Interviewer: The target is the MobA-like NTP transferase domain-containing protein from an Acetobacteraceae bacterium.

Target sequence: MTKFNNSNIITLHIALAVLGAGYGRRFSESKDKLGALLDGKPVAHHVLDIVKDFSWAQKILVCRRSSLWAGRYQQENFEICYNDNPVGGMLSSLRKAVLSAHPEITHLFICLADMPFISQAHLKKILKAFDGKKTIATQSENYKGPPAIFALKDLQKLPETGEGGARSLRDNAFFVQCSPELIRDIDRKEDL

Starting minibinder: MDFDFDNEADFKEFLWGFLADQLMFPEPNDGYSDDAFRRFAREQGASEEDQAKLLRSYQRYKQ

A model of the two together, with the target as the first chain:
Amino acid sequence: MTKFNNSNIITLHIALAVLGAGYGRRFSESKDKLGALLDGKPVAHHVLDIVKDFSWAQKILVCRRSSLWAGRYQQENFEICYNDNPVGGMLSSLRKAVLSAHPEITHLFICLADMPFISQAHLKKILKAFDGKKTIATQSENYKGPPAIFALKDLQKLPETGEGGARSLRDNAFFVQCSPELIRDIDRKEDL
Amino acid sequence: MDFDFDNEADFKEFLWGFLADQLMFPEPNDGYSDDAFRRFAREQGASEEDQAKLLRSYQRYKQ
């Protein structure tokens, strides 16, 4: 197994969270599109094969209890958190990841299980840009979002800091560019 | 546990989700308006009754 360099001390406290229970704006109904085959393996396993070669202080998968594809994540020592709550969708999935973080974790690295085309090169760029302070996120054309690194404390205090706090985190974020293909999601059968 | 959007803890959990959504997927428009919040609630499957409860709490929260 090839281990990517994480000699920077600031990465020793990063937990990876793969969100695979759906999320608000792109919530899939009962169909398990993450278990559908893309190039011979479940969509969600493409992300796993990219992220498993990195060194993480903690690995978290948020998924539904019906997600049969999650067994491979368990084999790769992910902690499984279930989210079957229909209110909040993916956003309650992010909250479950926040609540599952071990005491030594300072930041969450967020990846989405429905974006199977993300590359190791892009994740390395995000980690190289990370300075232990700023939010780092992905941008491609009009897309802004995961893969991203957020400080755990910033996520925990959102209701207290409110809209102004959320705007400040966004305005101070550093965006790592990528081609649109890398952040293409699987939402329908023809996307396979 | 039933979700009761007149309950402060249940509202705060929903509000957390809305604020995190706008943080993770920022829009060029005002993503924190009453209309954006109500659309978010509808997209999450809230009934029209729950949408109204959530909106009242959101308006109070912003005061």
């Amino acid at each position: 197994m090839t281990k990517f360099n994480n000699s920077n001390i600031i990465t020793l406290h990063i937990a990876l969270a793969v969100l695979g229970a759906g999320y608000g704006r792109r919530f899939s109904e009962s169909k398990d599109k993450l278990g559908a085959l893309l190039d011979g393996k479940p969509v969600a396993h493409h992300v796993l094969d990219i992220v498993k070669d990195f060194s993480w202080a903690q690995k978290i998968l948020v998924c539904r209890r019906s997600s049969l594809w999650a067994g491979r994540y368990q084999q790769e020592n992910f902690e499984i958190c279930y989210n079957d709550n229909p209110v909040g969708g993916m956003l309650s999935s992010l909250r479950k990841a926040v609540l599952s973080a071990h005491p030594e974790i300072t930041h969450l690295f967020i990846c989405l299980a429905d974006m199977p085309f993300i590359s190791q090169a892009h994740l390395k760029k995000i980690l190289k840009a990370f300075d232990g302070k700023k939010t780092i996120a992905t941008q491609s054309e009009n897309y802004k979002g995961p893969p991203a690194i957020f400080a755990l404390k910033d996520l925990q205090k959102l209701p207290e800091t409110g809209e102004g706090g959320a705007r400040s985190l966004r305005d101070n974020a550093f965006f790592v560019q990528c081609s649109p293909e890398l952040i293409r999601d699987i939402d329908r059968k023809e996307d396979l | 546990m039933d979700f009761d959007f007149d309950n402060e803890a249940d509202f705060k959990e929903f509000l957390w989700g809305f604020l995190a959504d706008q943080l993770m997927f920022p829009e060029p428009n005002d993503g924190y308006s009453d209309d954006a919040f109500r659309r978010f609630a509808r997209e999450q499957g809230a009934s029209e009754e729950d949408q109204a409860k959530l909106l009242r709490s959101y308006q109070r929260y912003k005061q």

Designer: All structures and binding effects here are computed, not measured, and reflect how a structure prediction model judges the interface.

Interviewer: What happens in the first step, with D21Y, F25Y and D30E?

Designer: The variant scores below the starting design. Originally, binder Asp21 in helix 1 and Asp30 in the following loop form salt bridges with target Arg25 and Arg167, while binder Phe25 nestles against target Tyr23, Leu112, Tyr143 and Pro146. The variant has no reliable placement. Losing a charge or burying a hydroxyl could be responsible.

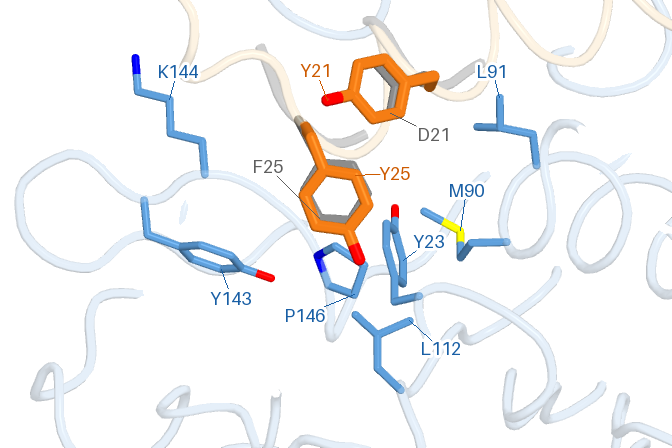
F25Y and D21Y, with old side chains gray, new ones orange and target residues blue, including Tyr23, Leu91 and Tyr143. These views use one predicted model apiece and draw its polar contacts as dashes; the text follows the consensus of the predictions, so the two can differ.

Interviewer: And E27Y, Y32Q and Y61T?

Designer: Predicted affinity is lower than at the start. Binder Glu27 originally pairs with target Arg25, binder Tyr32 lies along target Glu163, Ala166 and Arg167, and binder Tyr61 hydrogen-bonds to the backbone of target Pro159. With all three replaced, the docking is uncertain and no single cause stands out.

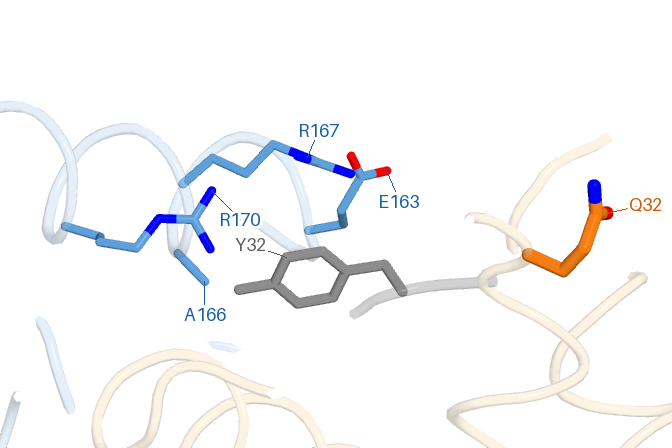
Y32Q overlaid on the earlier pose, beside target Glu163, Ala166, Arg167 and Arg170.

Interviewer: How about W16M, L19Y and E27W?

Designer: That comes out far behind in the prediction, with no dependable pose. Binder Trp16 and Leu19 in helix 1 originally meet around target Leu158. Methionine may underfill that largely hydrophobic site and tyrosine may crowd it, while E27W removes the charge needed for a salt bridge.

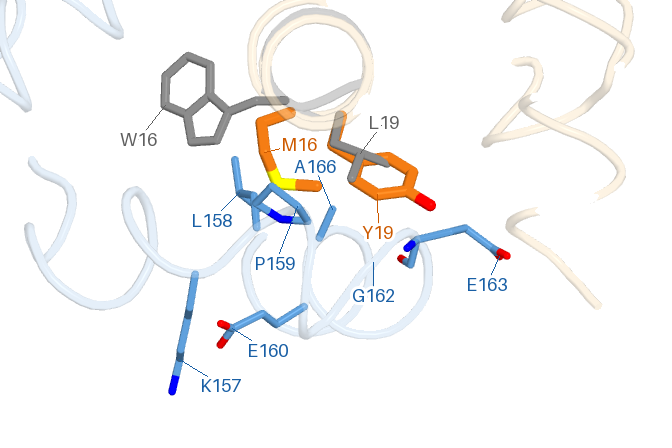
W16M and L19Y overlaid on the earlier pose, near target Leu158, Pro159 and Glu163.

Interviewer: What do F14H, D21G and E27R do?

Designer: The modelled interaction gets much weaker, and the binder's position is unclear. Both acids that paired with target Arg25 are gone, one replaced by a potentially repulsive positive charge. Glycine may also loosen helix 1. Binder Phe14 has no consistent target contact to lose.

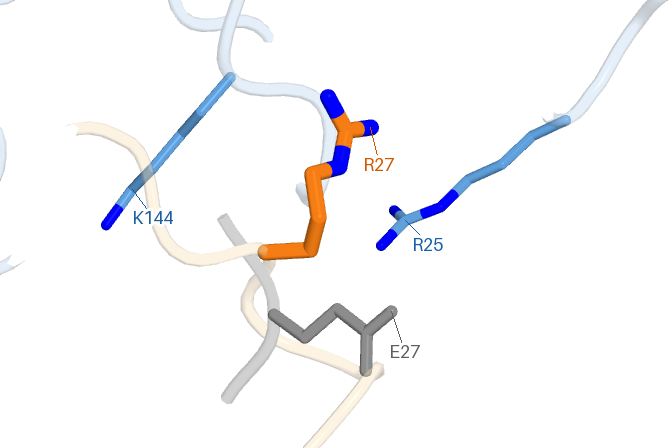
E27R overlaid on the earlier pose, with target Arg25 and Lys144.

Interviewer: What about M24W alone?

Designer: It scores below the start. Binder Met24, at the end of helix 1, fits among target Leu94, Pro146 and Phe150. The tryptophan variant cannot be placed confidently, perhaps because a bulky, rigid ring suits this pocket less than flexible methionine.

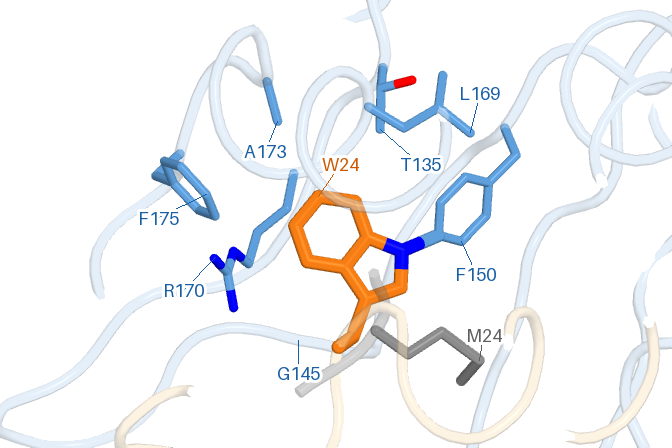
M24W with nearby target residues including Phe150, Leu169 and Phe175.

Interviewer: And L19M, D21Q and F25S?

Designer: This set falls behind in the prediction, without a settled pose. It alters binder Leu19's contact surface for target Leu158, removes the charge facing target Arg25, and deletes the ring against target Tyr143 and Pro146. Any of these could contribute.

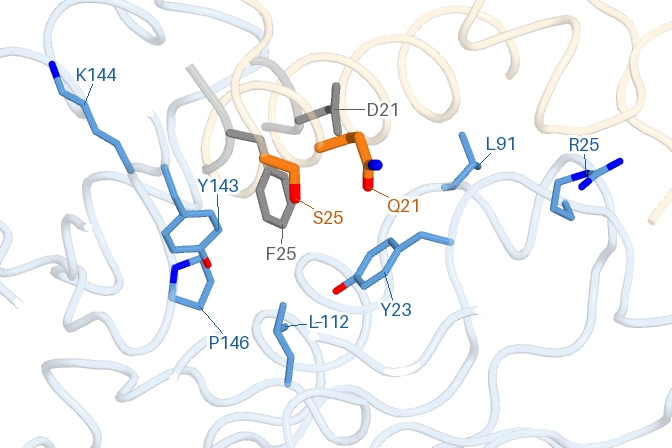
F25S and D21Q near target Arg25, Leu91, Tyr143 and Pro146.

Interviewer: How does F14K fare?

Designer: Predicted affinity is far lower, so the start remains the working design. Contacts don't explain this: binder Phe14 has no steady target partner, and the variant has no trustworthy pose. Since the set containing F14H also suffers, this helix 1 phenylalanine may support the binder's own fold.

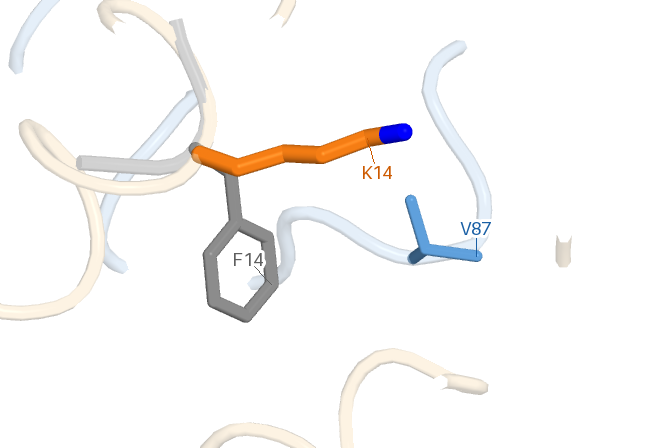
F14K with target Val87.

Interviewer: What does Y61W do?

Designer: The modelled interaction gets stronger, and this becomes the working design. In helix 3, binder Trp61 keeps the hydrogen bond to target Pro159's backbone and now also rests against target Pro159, Gly162 and Glu163. The larger ring plausibly covers more surface while still offering a hydrogen-bond donor. Elsewhere, binder Leu15 gains contact with the target, while binder Trp16 and Phe25 lose some.

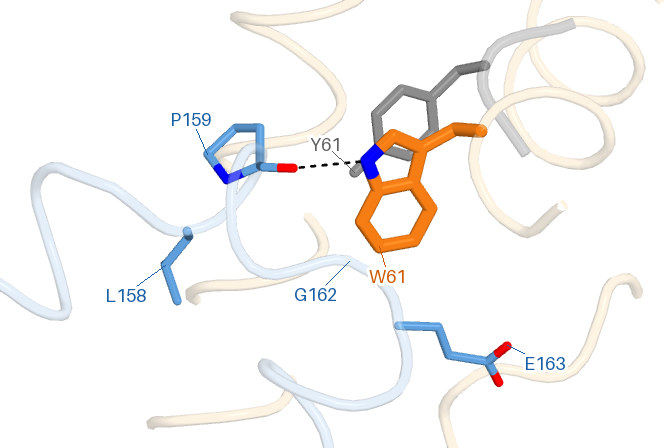
Y61W beside target Leu158, Pro159, Gly162 and Glu163.

Interviewer: From there, what about G17F, M24Y and F25N?

Designer: The result scores below the working design. Binder Phe17 reaches target Leu91, Ser92 and Arg95, but binder Tyr24 loses target Leu94. Binder Asn25 only grazes target Lys144, giving up target Met90, Tyr143, Gly145 and Pro146. The lost packing probably outweighs the gains.

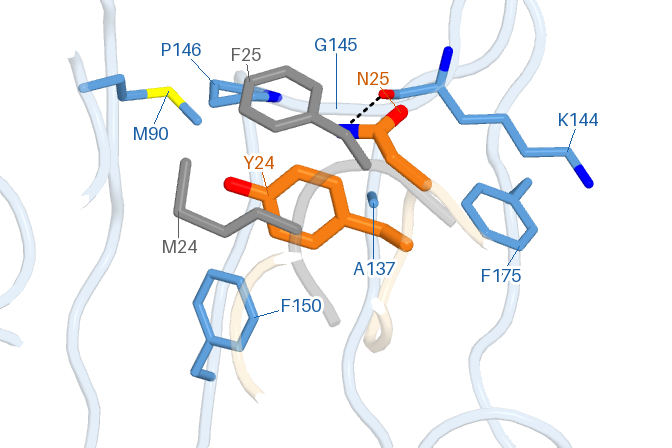
M24Y and F25N among target Met90, Lys144, Pro146 and Phe150.

Interviewer: And W16Q?

Designer: It comes out far behind in the prediction. Binder Trp16 sits among target Leu94, Arg95, Leu158 and Pro159 and hydrogen-bonds to target Leu155's backbone. With glutamine, the binder docks differently, bringing that residue to target Tyr143 and Ile183. This suggests the large ring anchors the original arrangement.

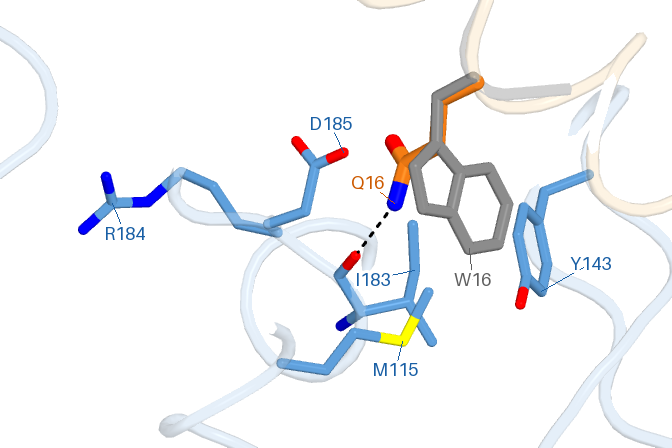
W16Q with the old binder overlaid on the new pose, near target Tyr143 and Ile183.

Interviewer: What comes of G17M, Q22R and E27Q?

Designer: Predicted affinity is higher, and all three are carried forward. Binder Met17 presses against target Leu91, which glycine hardly reached. Binder Arg22 only brushes target Arg170, as glutamine did, and binder Gln27 loses a similarly faint contact. Better packing and helix stability at position 17 are plausible reasons, but this step doesn't isolate them.

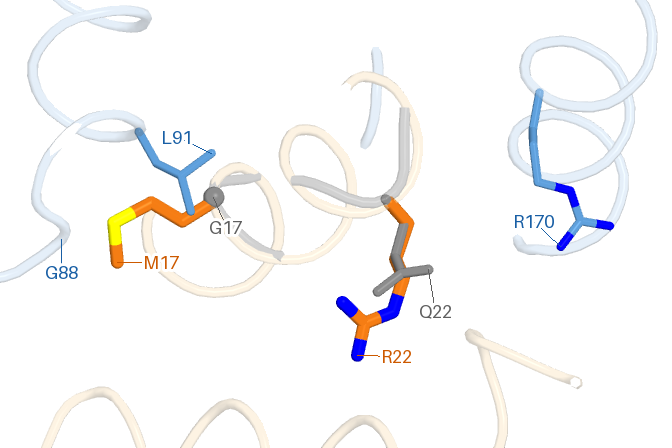
G17M and Q22R with target Gly88, Leu91 and Arg170.

Interviewer: How does F25V compare?

Designer: It scores far below the new working design. The binder's loop phenylalanine spans target Met90, Tyr143, Gly145 and Pro146, whereas valine just skims target Met90 and Lys144. Being hydrophobic is apparently not enough without the ring's reach.

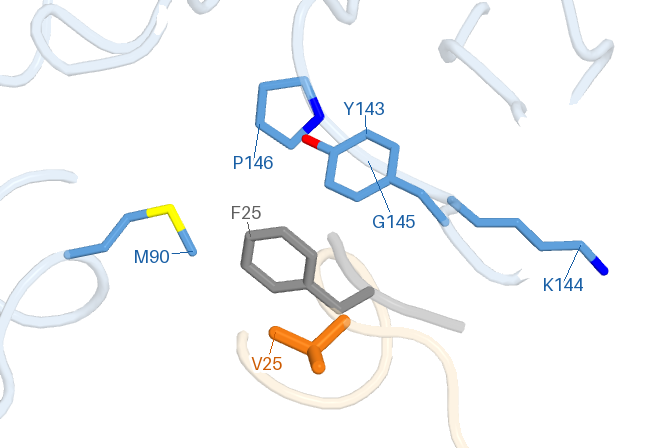
F25V beside target Met90, Tyr143, Lys144, Gly145 and Pro146.

Interviewer: And N29D?

Designer: The prediction is about level, so the mutation isn't kept. Either residue at this binder loop position scarcely reaches target Arg170, which may be why the added charge matters little. Contacts shift elsewhere without a net benefit.

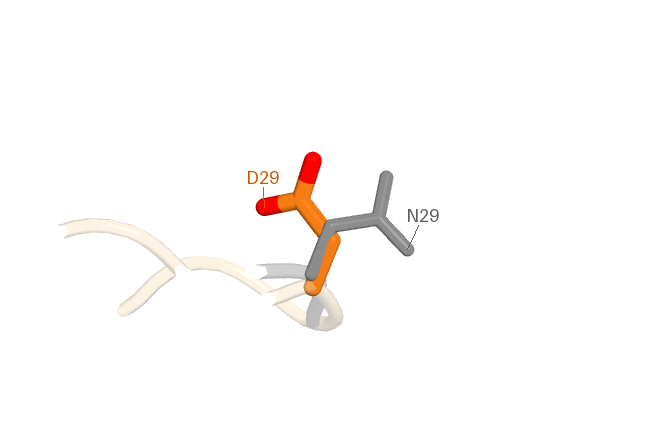
N29D, with no target residue close enough to draw.

Interviewer: What about M17G, D21A and Y32F?

Designer: The modelled interaction gets weaker. Binder Gly17 gives up most of its contact with target Leu91, while binder Ala21 still touches that leucine. Binder Phe32 keeps tyrosine's partners, target Glu163, Ala166, Arg167 and Arg170. The contacts point toward position 17, though the lost charge at 21 could matter too.

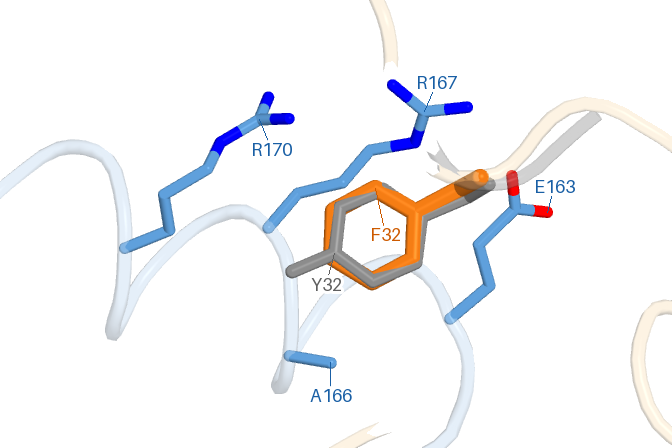
Y32F against target Glu163, Ala166, Arg167 and Arg170.

Interviewer: What happens with W61H?

Designer: Predicted affinity is lower. Binder His61 retains the hydrogen bond to target Pro159's backbone but loses tryptophan's packing against target Pro159, Gly162 and Glu163. Tyrosine also made only the bond, so the broad ring seems to be the advantage.

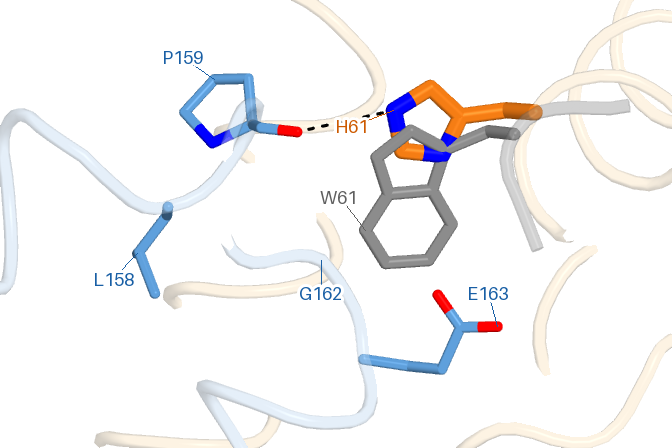
W61H near target Leu158, Pro159, Gly162 and Glu163.

Interviewer: And M17L, R22Q and Y32F?

Designer: This comes out ahead in the prediction and becomes the working design. Binder Leu17 touches target Ser92 as well as Leu91, while positions 22 and 32 keep their partners. Binder Asp21 regains its salt bridge with target Arg25, and binder Leu23 loses target Phe150. Leucine may fit better, but the credit belongs to the set.

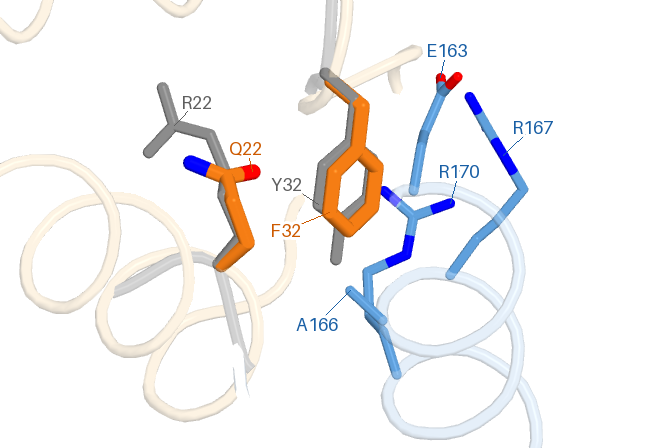
Y32F and R22Q with target Glu163, Ala166, Arg167 and Arg170.

Interviewer: How do E13K, M24V and E43P fare?

Designer: The modelled interaction gets much weaker, so none is kept. In helix 1, binder Lys13 still touches target Arg95 but replaces a salt bridge with a like charge. The shorter binder Val24 keeps target Pro146 and Phe150 but no longer reaches target Leu94. Binder Pro43 meets target Phe27 instead of Arg26 and may distort the binder's helix 2. Any of the three could contribute to the drop.

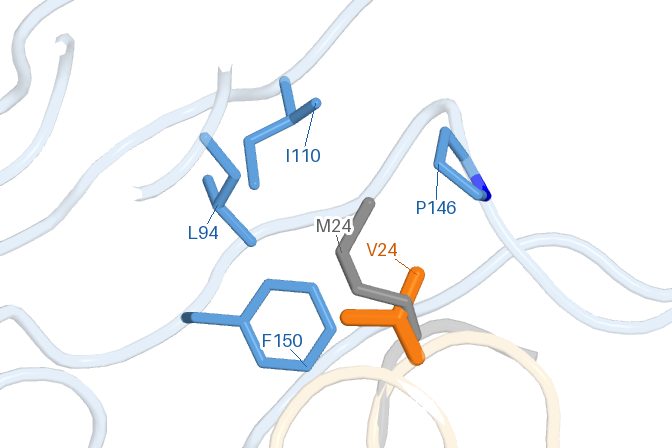
M24V among target Leu94, Ile110, Pro146 and Phe150.

Interviewer: Which design is best overall?

Designer: The working design from the step with M17L, R22Q and Y32F, which scores far above the start and has a confidently predicted interface. Its net mutations are G17L, E27Q, Y32F and Y61W.

Final sequence: MDFDFDNEADFKEFLWLFLADQLMFPQPNDGFSDDAFRRFAREQGASEEDQAKLLRSYQRWKQ

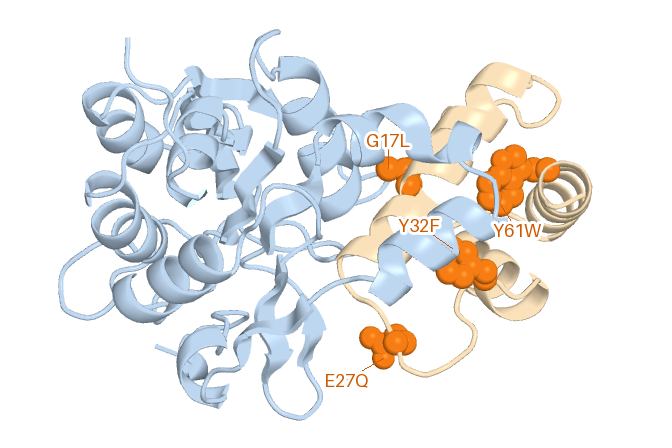
The final complex, with the target pale blue, the binder pale orange and side chains that differ from the start as orange spheres.

Interviewer: So what does this target want from a binder?

Designer: The predictions favor hydrophobic side chains sized to each site. Single mutations make the clearest case for binder Trp16 between target Leu94 and Pro159, flexible binder Met24 against target Phe150, binder Phe25 across target Met90 and Pro146, and binder Trp61, which both covers and hydrogen-bonds to target Pro159.

With less certainty, they favor leucine or methionine at binder position 17 against target Leu91, an aromatic ring at 32, and acids at 13, 21 and 30 facing target Arg95, Arg25 and Arg167. They argue against shrinking the binder's aromatic anchors, putting a bulky ring at 24, or making binder Phe14 polar, even though it has no steady contact with the target.